# Substitutions in a minibinder against outer membrane lipoprotein Omp10

The target was the outer membrane lipoprotein Omp10 from the Rhizobium/Agrobacterium group.

Target sequence: MKIKGSLALVAAAMMLSACVSSPEPRPMPPAQPQGVEGAWVDPNGIVSTFQGGTFNTRSTDNNALLASGTYINTSPTLVEINMTSIVRRTQSRVNCALVTPTQLNCTSDTGSQFSLTRRG

Starting minibinder, 92 residues: SRELRRRALEEFIAGLERIKEQQADEEVKRKLAAAIAEARAALDLPDEEMKRRGLELVERLKKGGMEFHSDQMHVLLQRMQRRMEDPEAFLQ

Predicted complex (target, then binder):
């Protein structure tokens, strides 16, 4: 008598598999800002670049690589970055919100908060 | 020249203030406030004394571990050190 509930579980499992949505990320012409992709600066002399799932930071003074890693979008306006600082030899997770097309607000896993401005 | 070093010191102060404003850790904030006060005291010094005090401050912050606090702090300390040692390098 209670076996009929099992069919609902199977259907729910198939629905969860289909929730991996977005059939493909399309490469689009760079005619306009596309989420976080591009270059971002802070007032302390760091340029951050997001490109195709890869994240890097460099000093604006000498273009030296400071950190590298990867990022994923957790929503249309949220990104999670996993990076390694070369100078500090540490790994960290940073979560950023795209609060305008030209401003990211970020919080590190140590609680530090900072903002980035798009450069192009 | 002294004007270039003074500008570097002002930018260093502004950078320290931005980093301090974004901290939750009160001990880090106190360390940055003390560094800001030291840097401000050097603004009106003659060129060679400004250079000496600026470099001493950077060295103390590095020895206190601030270079490893964040990449922003690392870049700020490195930039300040270079500009105190050779402020004309930015003109090339």
């Amino acid at each position: 008598m209670k076996i009929k509930g099992s069919l609902a579980l199977v259907a729910a499992a198939m629905m969860l598999s289909a929730c991996v949505s977005s059939p493909e990320p399309r490469p689009m012409p760079p005619a306009q800002p596309q989420g976080v992709e591009g270059a971002w600066v802070d007032p302390n002399g760091i340029v951050s670049t997001f490109q195709g799932g890869t994240f890097n930071t460099r000093s604006t003074d000498n273009n030296a690589l400071l950190a590298s890693g990867t990022y994923i979008n957790t929503s249309p306006t949220l990104v999670e970055i996993n990076m390694t600082s070369i100078v500090r030899r540490t790994q960290s997770r940073v979560n950023c919100a795209l609060v305008t097309p030209t401003q990211l607000n970020c919080t590190s896993d140590t609680g530090s908060q900072f903002s980035l401005t798009r450069r192009g | 020249s002294r004007e270039l070093r003074r500008r570097a010191l002002e930018e260093f102060i502004a950078g320290l203030e931005r980093i301090k404003e974004q901290q939750a850790d009160e001990e880090v904030k106190r360390k940055l406030a003390a560094a800001i006060a030291e840097a401000r005291a050097a603004l009106d010094l003659p060129d060679e004394e400004m250079k000496r005090r600026g470099l001493e401050l950077v060295e103390r912050l590095k020895k206190g571990g601030m270079e490893f606090h964040s990449d922003q702090m690392h870049v700020l300390l490195q930039r300040m050190q270079r500009r105190m040692e050779d402020p004309e390098a930015f003109l090339q």

Every structure and every effect on binding described here was predicted by computation, not measured.

## Around helix 4 and the end of helix 1

The first candidate, S70L, was predicted to be tolerated, with no clear change from the starting design. The binder's Ser70, in the loop before helix 4, only grazed the target's Arg88. Leucine brushed the target's Ser112 as well, and the binder's Gln72 gained a hydrogen bond to the target's Asn44. A larger hydrophobic side chain probably had little to bury itself against here, and the starting design remained the running best.

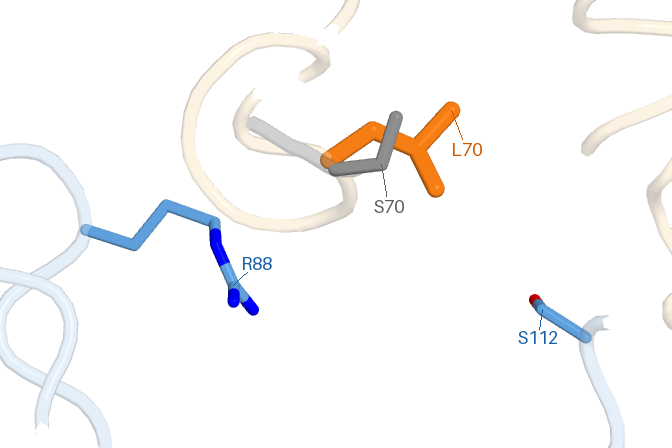
Close-up of S70L with the target's Arg88 and Ser112, showing the old side chain in gray, the new one in orange and target residues in blue. In every panel, a dashed line is a polar contact in that particular model; some don't hold up in repeat predictions, and the text doesn't count them.

With R79Q, computed binding went down. Arg79, on the binder's helix 4, had formed a salt bridge with Asp61 in a target loop. Glutamine can donate hydrogen bonds, but it is shorter and uncharged, so it probably could not replace that pairing. The candidate could not be placed reliably on the target, and arginine stayed.

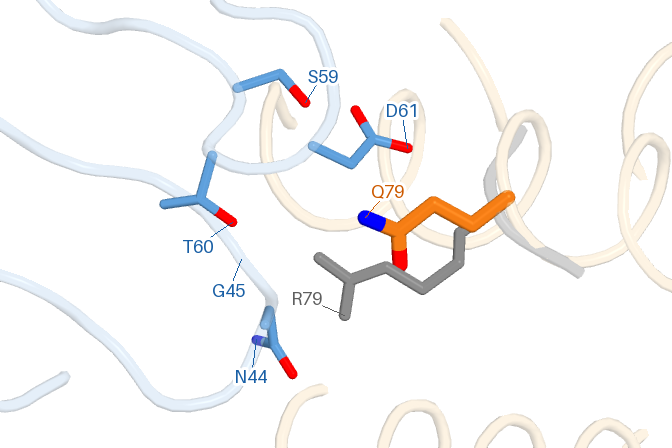
R79Q shown with the target's Asn44, Gly45, Ser59, Thr60 and Asp61.

Q22R, on helix 1, brought a predicted loss. The binder's Gln22 had rested against Gln113 and Phe114 on a target strand. The longer, charged arginine may have been hard to fit there, although the modelled complex was too uncertain to show what it did. The substitution was dropped.

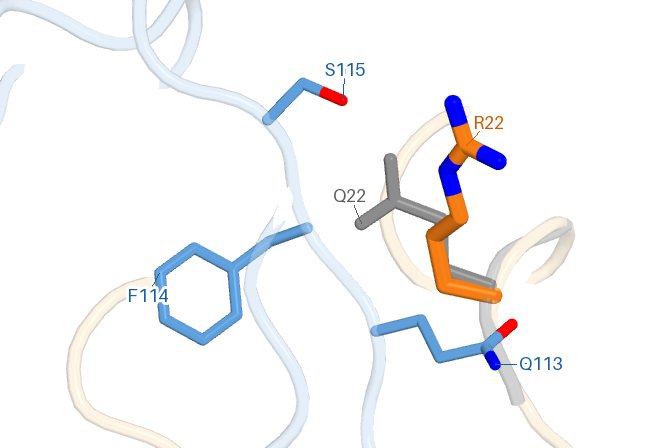
Q22R near the target's Gln113, Phe114 and Ser115, with the variant laid onto the earlier design's pose.

The next candidate combined D71S and H74F on helix 4 and was predicted to be damaging. The binder's Asp71 had made a hydrogen bond to the target's Ser85 and a salt bridge with its Arg88, while His74 lay against the target's Val87. Serine gave up the negative charge, and phenylalanine replaced a polar ring with a hydrophobic one. No dependable binding arrangement emerged, and this candidate could not separate the two effects. Neither was kept.

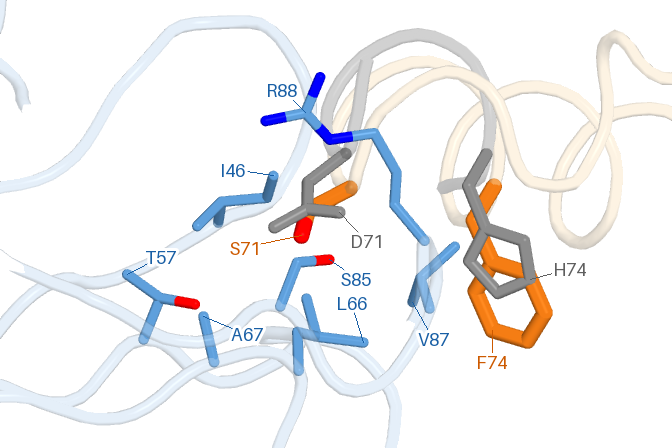
D71S and H74F with the target's Ile46, Thr57, Leu66, Ala67, Ser85, Val87 and Arg88.

Computed binding also fell when Q72I was paired with R82E, again on helix 4. The binder's Gln72 had leaned on the target's Asn44 and Ile46, and Arg82 had formed a salt bridge with the target's Asp61. Isoleucine removed a polar amide, while glutamate put a negative charge where it might repel Asp61. Either could have contributed, and the candidate's position on the target was unresolved. The running best was unchanged.

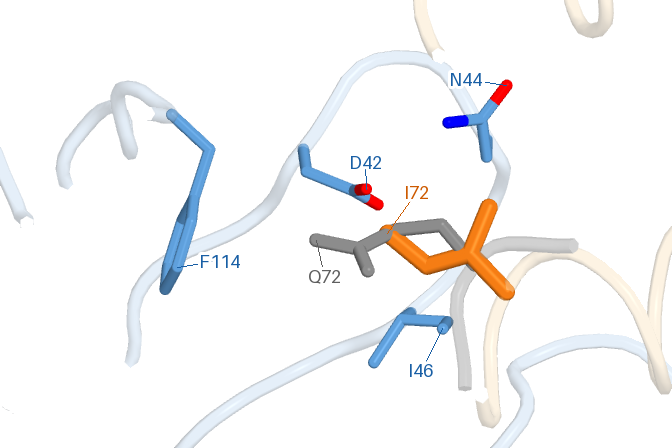
Q72I alongside the target's Asp42, Asn44, Ile46 and Phe114.

R79H gave a predicted loss, with no trustworthy model of the complex. Histidine is shorter than arginine and mostly uncharged at neutral pH, so it would be a weak partner for the target's Asp61. Together with the glutamine result, this suggested that binder position 79 needed reach and positive charge, and that polarity alone was insufficient. Arg79 was retained.

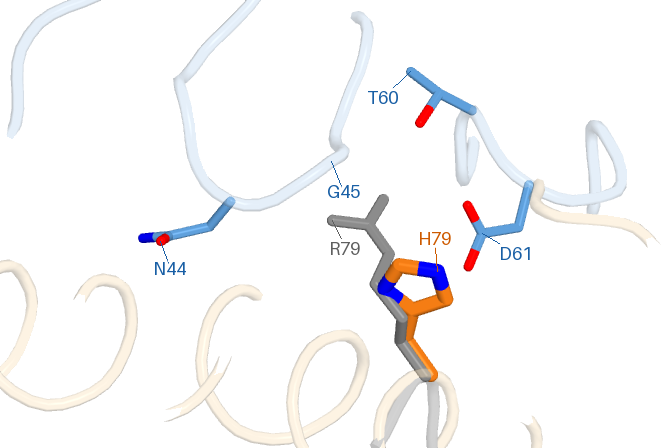
R79H near the target's Asn44, Gly45, Thr60 and Asp61, with the variant superposed on the earlier design's pose.

## The surfaces around the target's Arg88, Pro43 and Asp61

F68Q produced a large predicted gain. In the loop before helix 4, the binder's Phe68 had lain against the target's Arg88. Gln68 kept that contact and added a hydrogen bond to Arg88 through its own backbone. Further along, the binder's Arg79 gained a hydrogen bond to the backbone of the target's Asn44. Since neither new bond used the glutamine side chain, the benefit may have been indirect, with a slimmer, flexible residue letting the loop and helix settle better. This candidate became the running best.

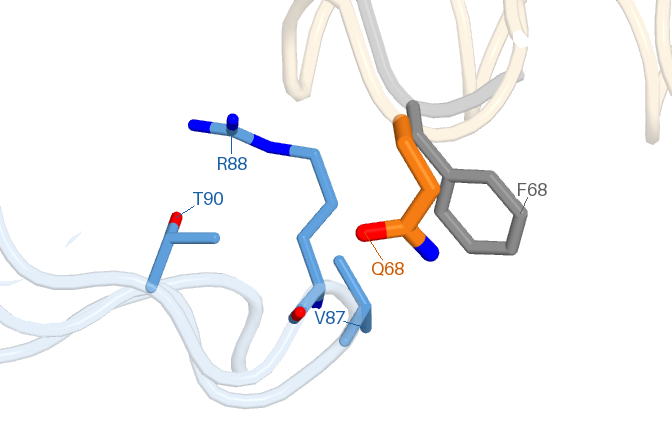
F68Q with the target's Val87, Arg88 and Thr90.

R18W, on helix 1, was predicted to be advantageous. The binder's Arg18 had touched the target's Pro43 and hydrogen-bonded to both the Pro43 backbone and Asn44. Tryptophan gave up those bonds but spread across the target's Asp42, Pro43 and Phe114, and the binder's Leu76 came into contact with the target's Asn44. A broad aromatic ring suits proline and phenylalanine, and burying that surface plausibly outweighed exposed hydrogen bonds for which water competes. Trp18 joined Gln68 in the running best.

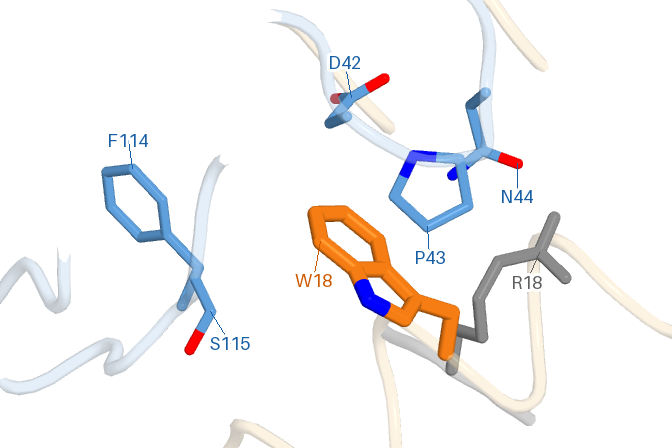
R18W with the target's Asp42, Pro43, Asn44, Phe114 and Ser115.

Computed binding went up with H74Y and F90L together. On helix 4, Tyr74 sat against the target's Val87 as histidine had, perhaps covering it more fully with its larger ring. In the binder's C-terminal loop, Phe90 had hardly reached the target's Asp61, whereas Leu90 settled against it, more likely through shape than through any attraction to the charge. Neither substitution was tested alone, so the credit could not be divided, and both were carried forward. The result did show that an aromatic residue other than histidine could occupy position 74.

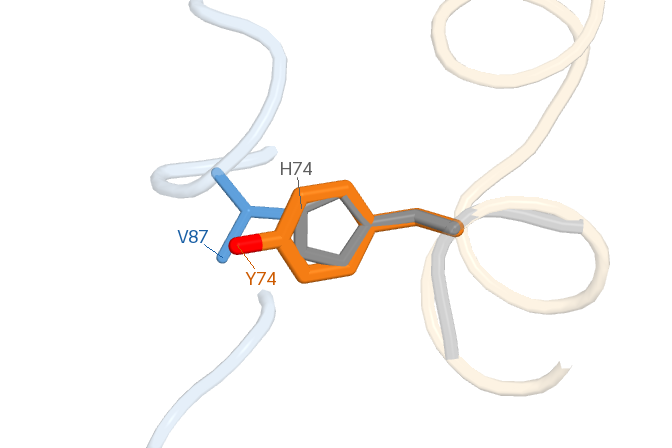
H74Y beside the target's Val87.

## The rim of the interface and the helices behind it

The pair D47A and H69A led to a predicted loss. The binder's Asp47, on helix 3, had no lasting contact with the target, nor did its replacement. At loop position 69, histidine and alanine alike only skimmed the target's Arg88. The contacts did not explain the loss, and both substitutions were discarded.

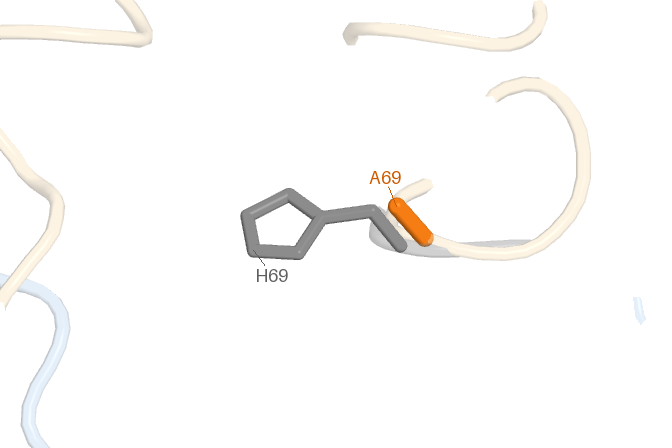
Close-up of H69A, with no target residue near enough to be drawn.

L16M left computed binding about where it was. Neither leucine nor methionine at this helix 1 position of the binder engaged the target steadily. Exchanging hydrophobic side chains of similar size presumably altered little, and the running best kept Leu16.

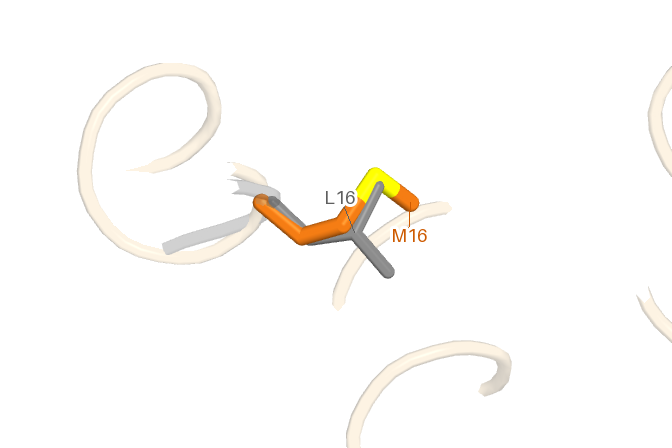
Close-up of L16M, where no target residue lay within drawing range.

Next door, G15A was predicted to be tolerated, without a clear gain. Glycine and alanine both made only glancing contact with the target's Asn44. On helix 4, the binder's Val75 picked up the target's Ser59, while Leu76 lost touch with Asn44. Alanine generally favors a helix more than glycine does, but no benefit showed here, and it was not adopted.

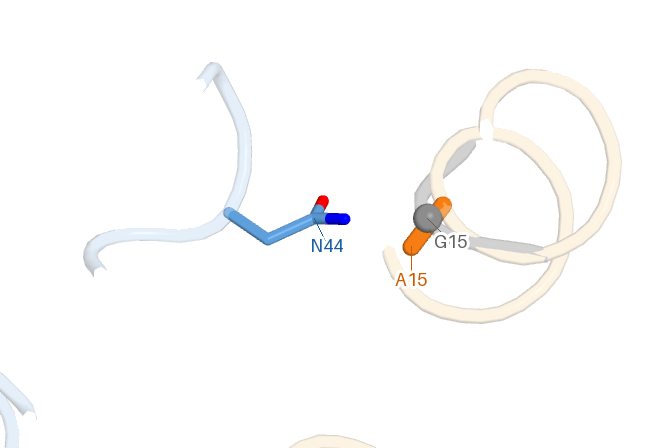
G15A with the target's Asn44.

For Q22L, the outcome was a predicted loss. In the running best, the binder's Gln22 contacted the target's Gln113 and Phe114, and its backbone was hydrogen-bonded to that of Gln113. Leucine preserved the packing but lost the backbone bond, while the binder's Trp18 gained contact with the target's Asn44. A side chain cannot make a bond between backbones, but it can influence their alignment. Since arginine had also fared worse, glutamine's particular size and neutral, polar tip may have suited this strand. Gln22 stayed.

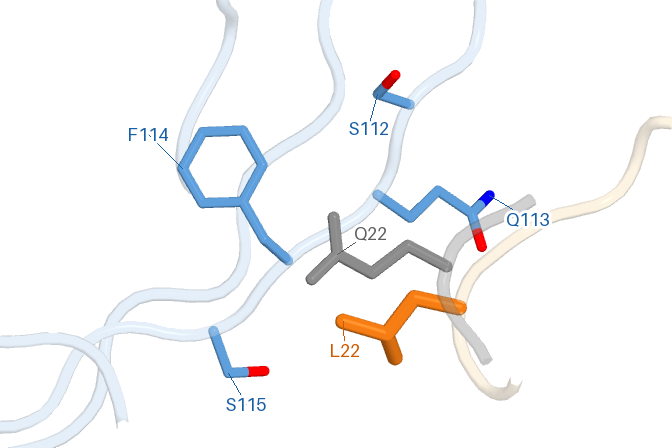
Q22L with the target's Ser112, Gln113, Phe114 and Ser115.

A37E made no appreciable difference to computed binding. This position on the binder's helix 2 had no persistent target contact with either side chain, so the added negative charge apparently found nothing to attract or repel. It was not carried forward.

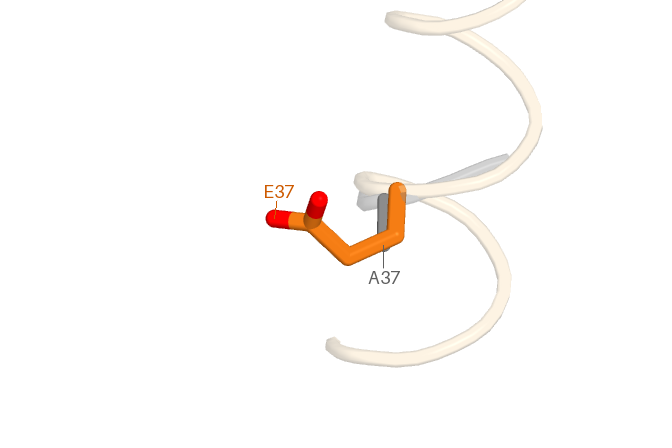
Close-up of A37E, with no target residue close enough to appear.

## The loop at positions 67 to 70 and the start of helix 4

H69P was predicted to be severely damaging. Like the binder's His69, proline made only marginal contact with the target's Arg88, so the contacts offered no explanation. Proline restricts the backbone and lacks an amide hydrogen, which may have strained the loop right beside Gln68. The earlier candidate containing H69A had also lost ground, although D47A clouded that comparison. Histidine was retained.

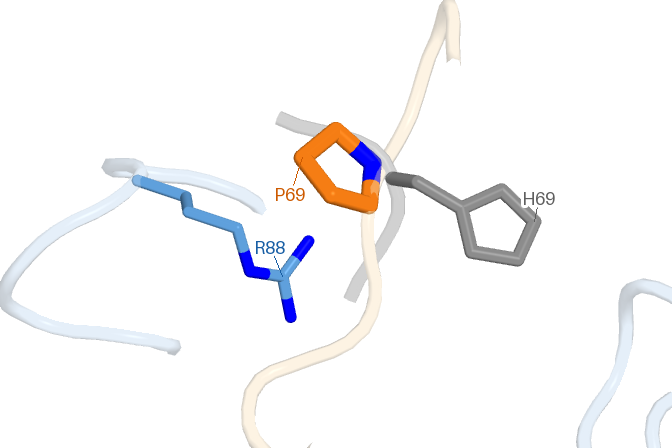
H69P with the target's Arg88.

In the same loop, E67M was predicted to be neutral. The binder's Glu67 only brushed the target's Arg88, and methionine did the same. Opposite charges lying near each other need not form a useful salt bridge, and this glutamate seemed to contribute little. The running best stayed as it was.

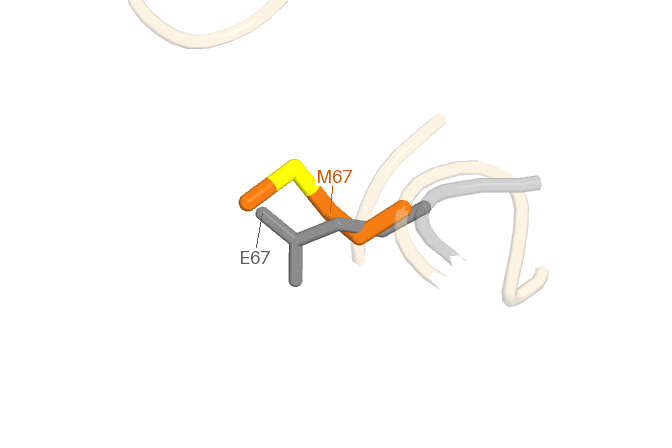
Close-up of E67M, without any target residue near enough to show.

When D47A and S70L were combined, computed binding dropped sharply and the model no longer placed the binder convincingly. The binder's Asp47 had had no steady partner on the target, and Ser70 had been at the fringe of the target's Arg88, so no obvious contact accounted for the drop. S70L had been tolerated in the starting design, and both candidates containing D47A lost ground, which hinted at a role for Asp47 within the binder. However, D47A was never tested alone, and Leu70 might have behaved differently beside Gln68. Neither was kept.

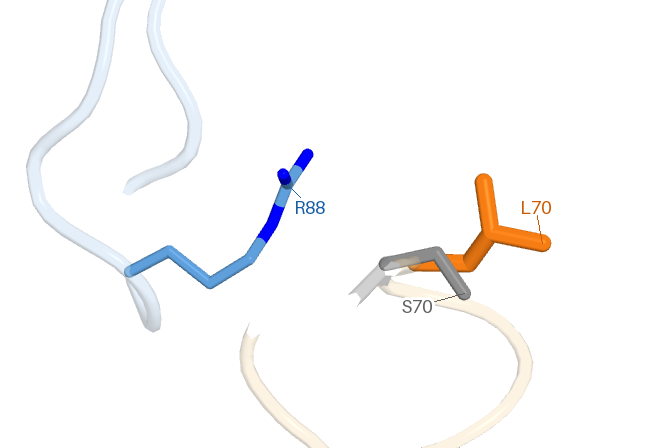
S70L beside the target's Arg88.

D71S on its own caused a large predicted loss, leaving no credible arrangement of the complex. The binder's Asp71 had used its carboxylate both to hydrogen-bond with the target's Ser85 and to pair with Arg88. Serine is shorter and neutral, so it could not supply the salt bridge and may not have reached Ser85. The substitution could therefore have been enough to explain the earlier loss with H74F, though the background differed. Asp71 remained.

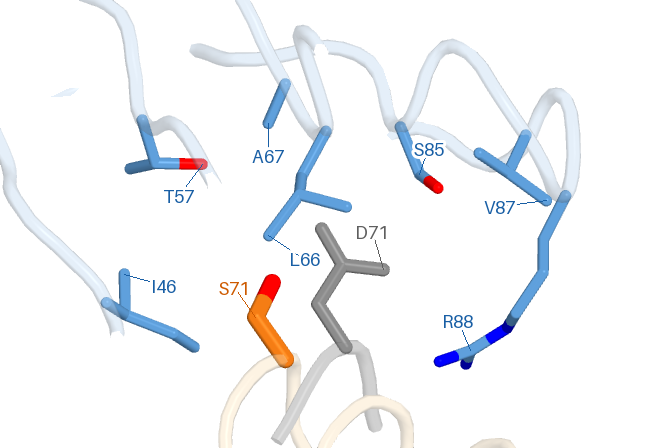
D71S with the target's Ile46, Thr57, Leu66, Ala67, Ser85, Val87 and Arg88.

## The interface as a whole

The overall best design carried R18W, F68Q, H74Y and F90L. Its computed binding was far better than that of the starting design, and its interface was modelled with confidence.

Final sequence: SRELRRRALEEFIAGLEWIKEQQADEEVKRKLAAAIAEARAALDLPDEEMKRRGLELVERLKKGGMEQHSDQMYVLLQRMQRRMEDPEALLQ

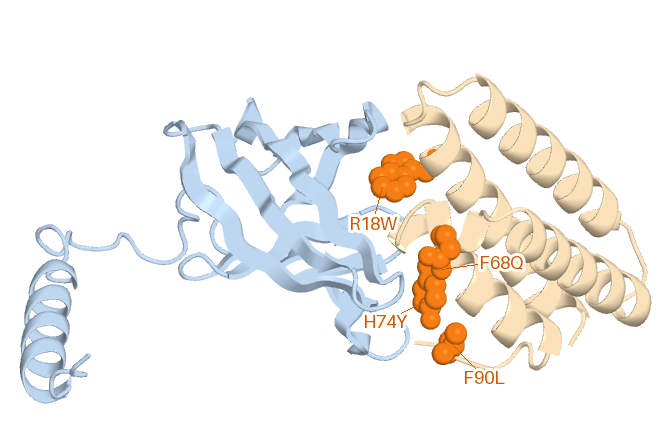
The whole final complex, with the target in pale blue, the binder in pale orange and side chains that differ from the start as orange spheres.

The predictions favored a binder with charged anchors on helix 4: an aspartate at 71 for the target's Ser85 and Arg88, and an arginine at 79 for its Asp61 and Asn44 backbone. Around these, the binder's Gln72 and Val75 covered the target's Ile46, Val75 also met Leu66, and Leu76 lay against Asn44. Tyrosine at 74, over the target's Val87, and leucine at 90, against Asp61, were favored as a pair.

On helix 1, the predictions preferred a large aromatic residue at 18 for the target's Asp42, Pro43 and Phe114, and glutamine at 22 along Gln113 and Phe114. The binder's neighboring Gln23 hydrogen-bonded to the target's Ser112. In the loop facing the target's Arg88, glutamine at 68 gave the largest predicted gain, possibly by improving the backbone's fit.

The predictions argued against shorter, uncharged residues at binder positions 71 and 79, arginine or leucine at 22, and proline at 69. They also suggested caution with D47A and with the Q72I and R82E pair, whose individual effects stayed unresolved. The single substitutions tried at 15, 16, 37, 67 and 70, all at the rim or away from the target, offered no clear predicted benefit.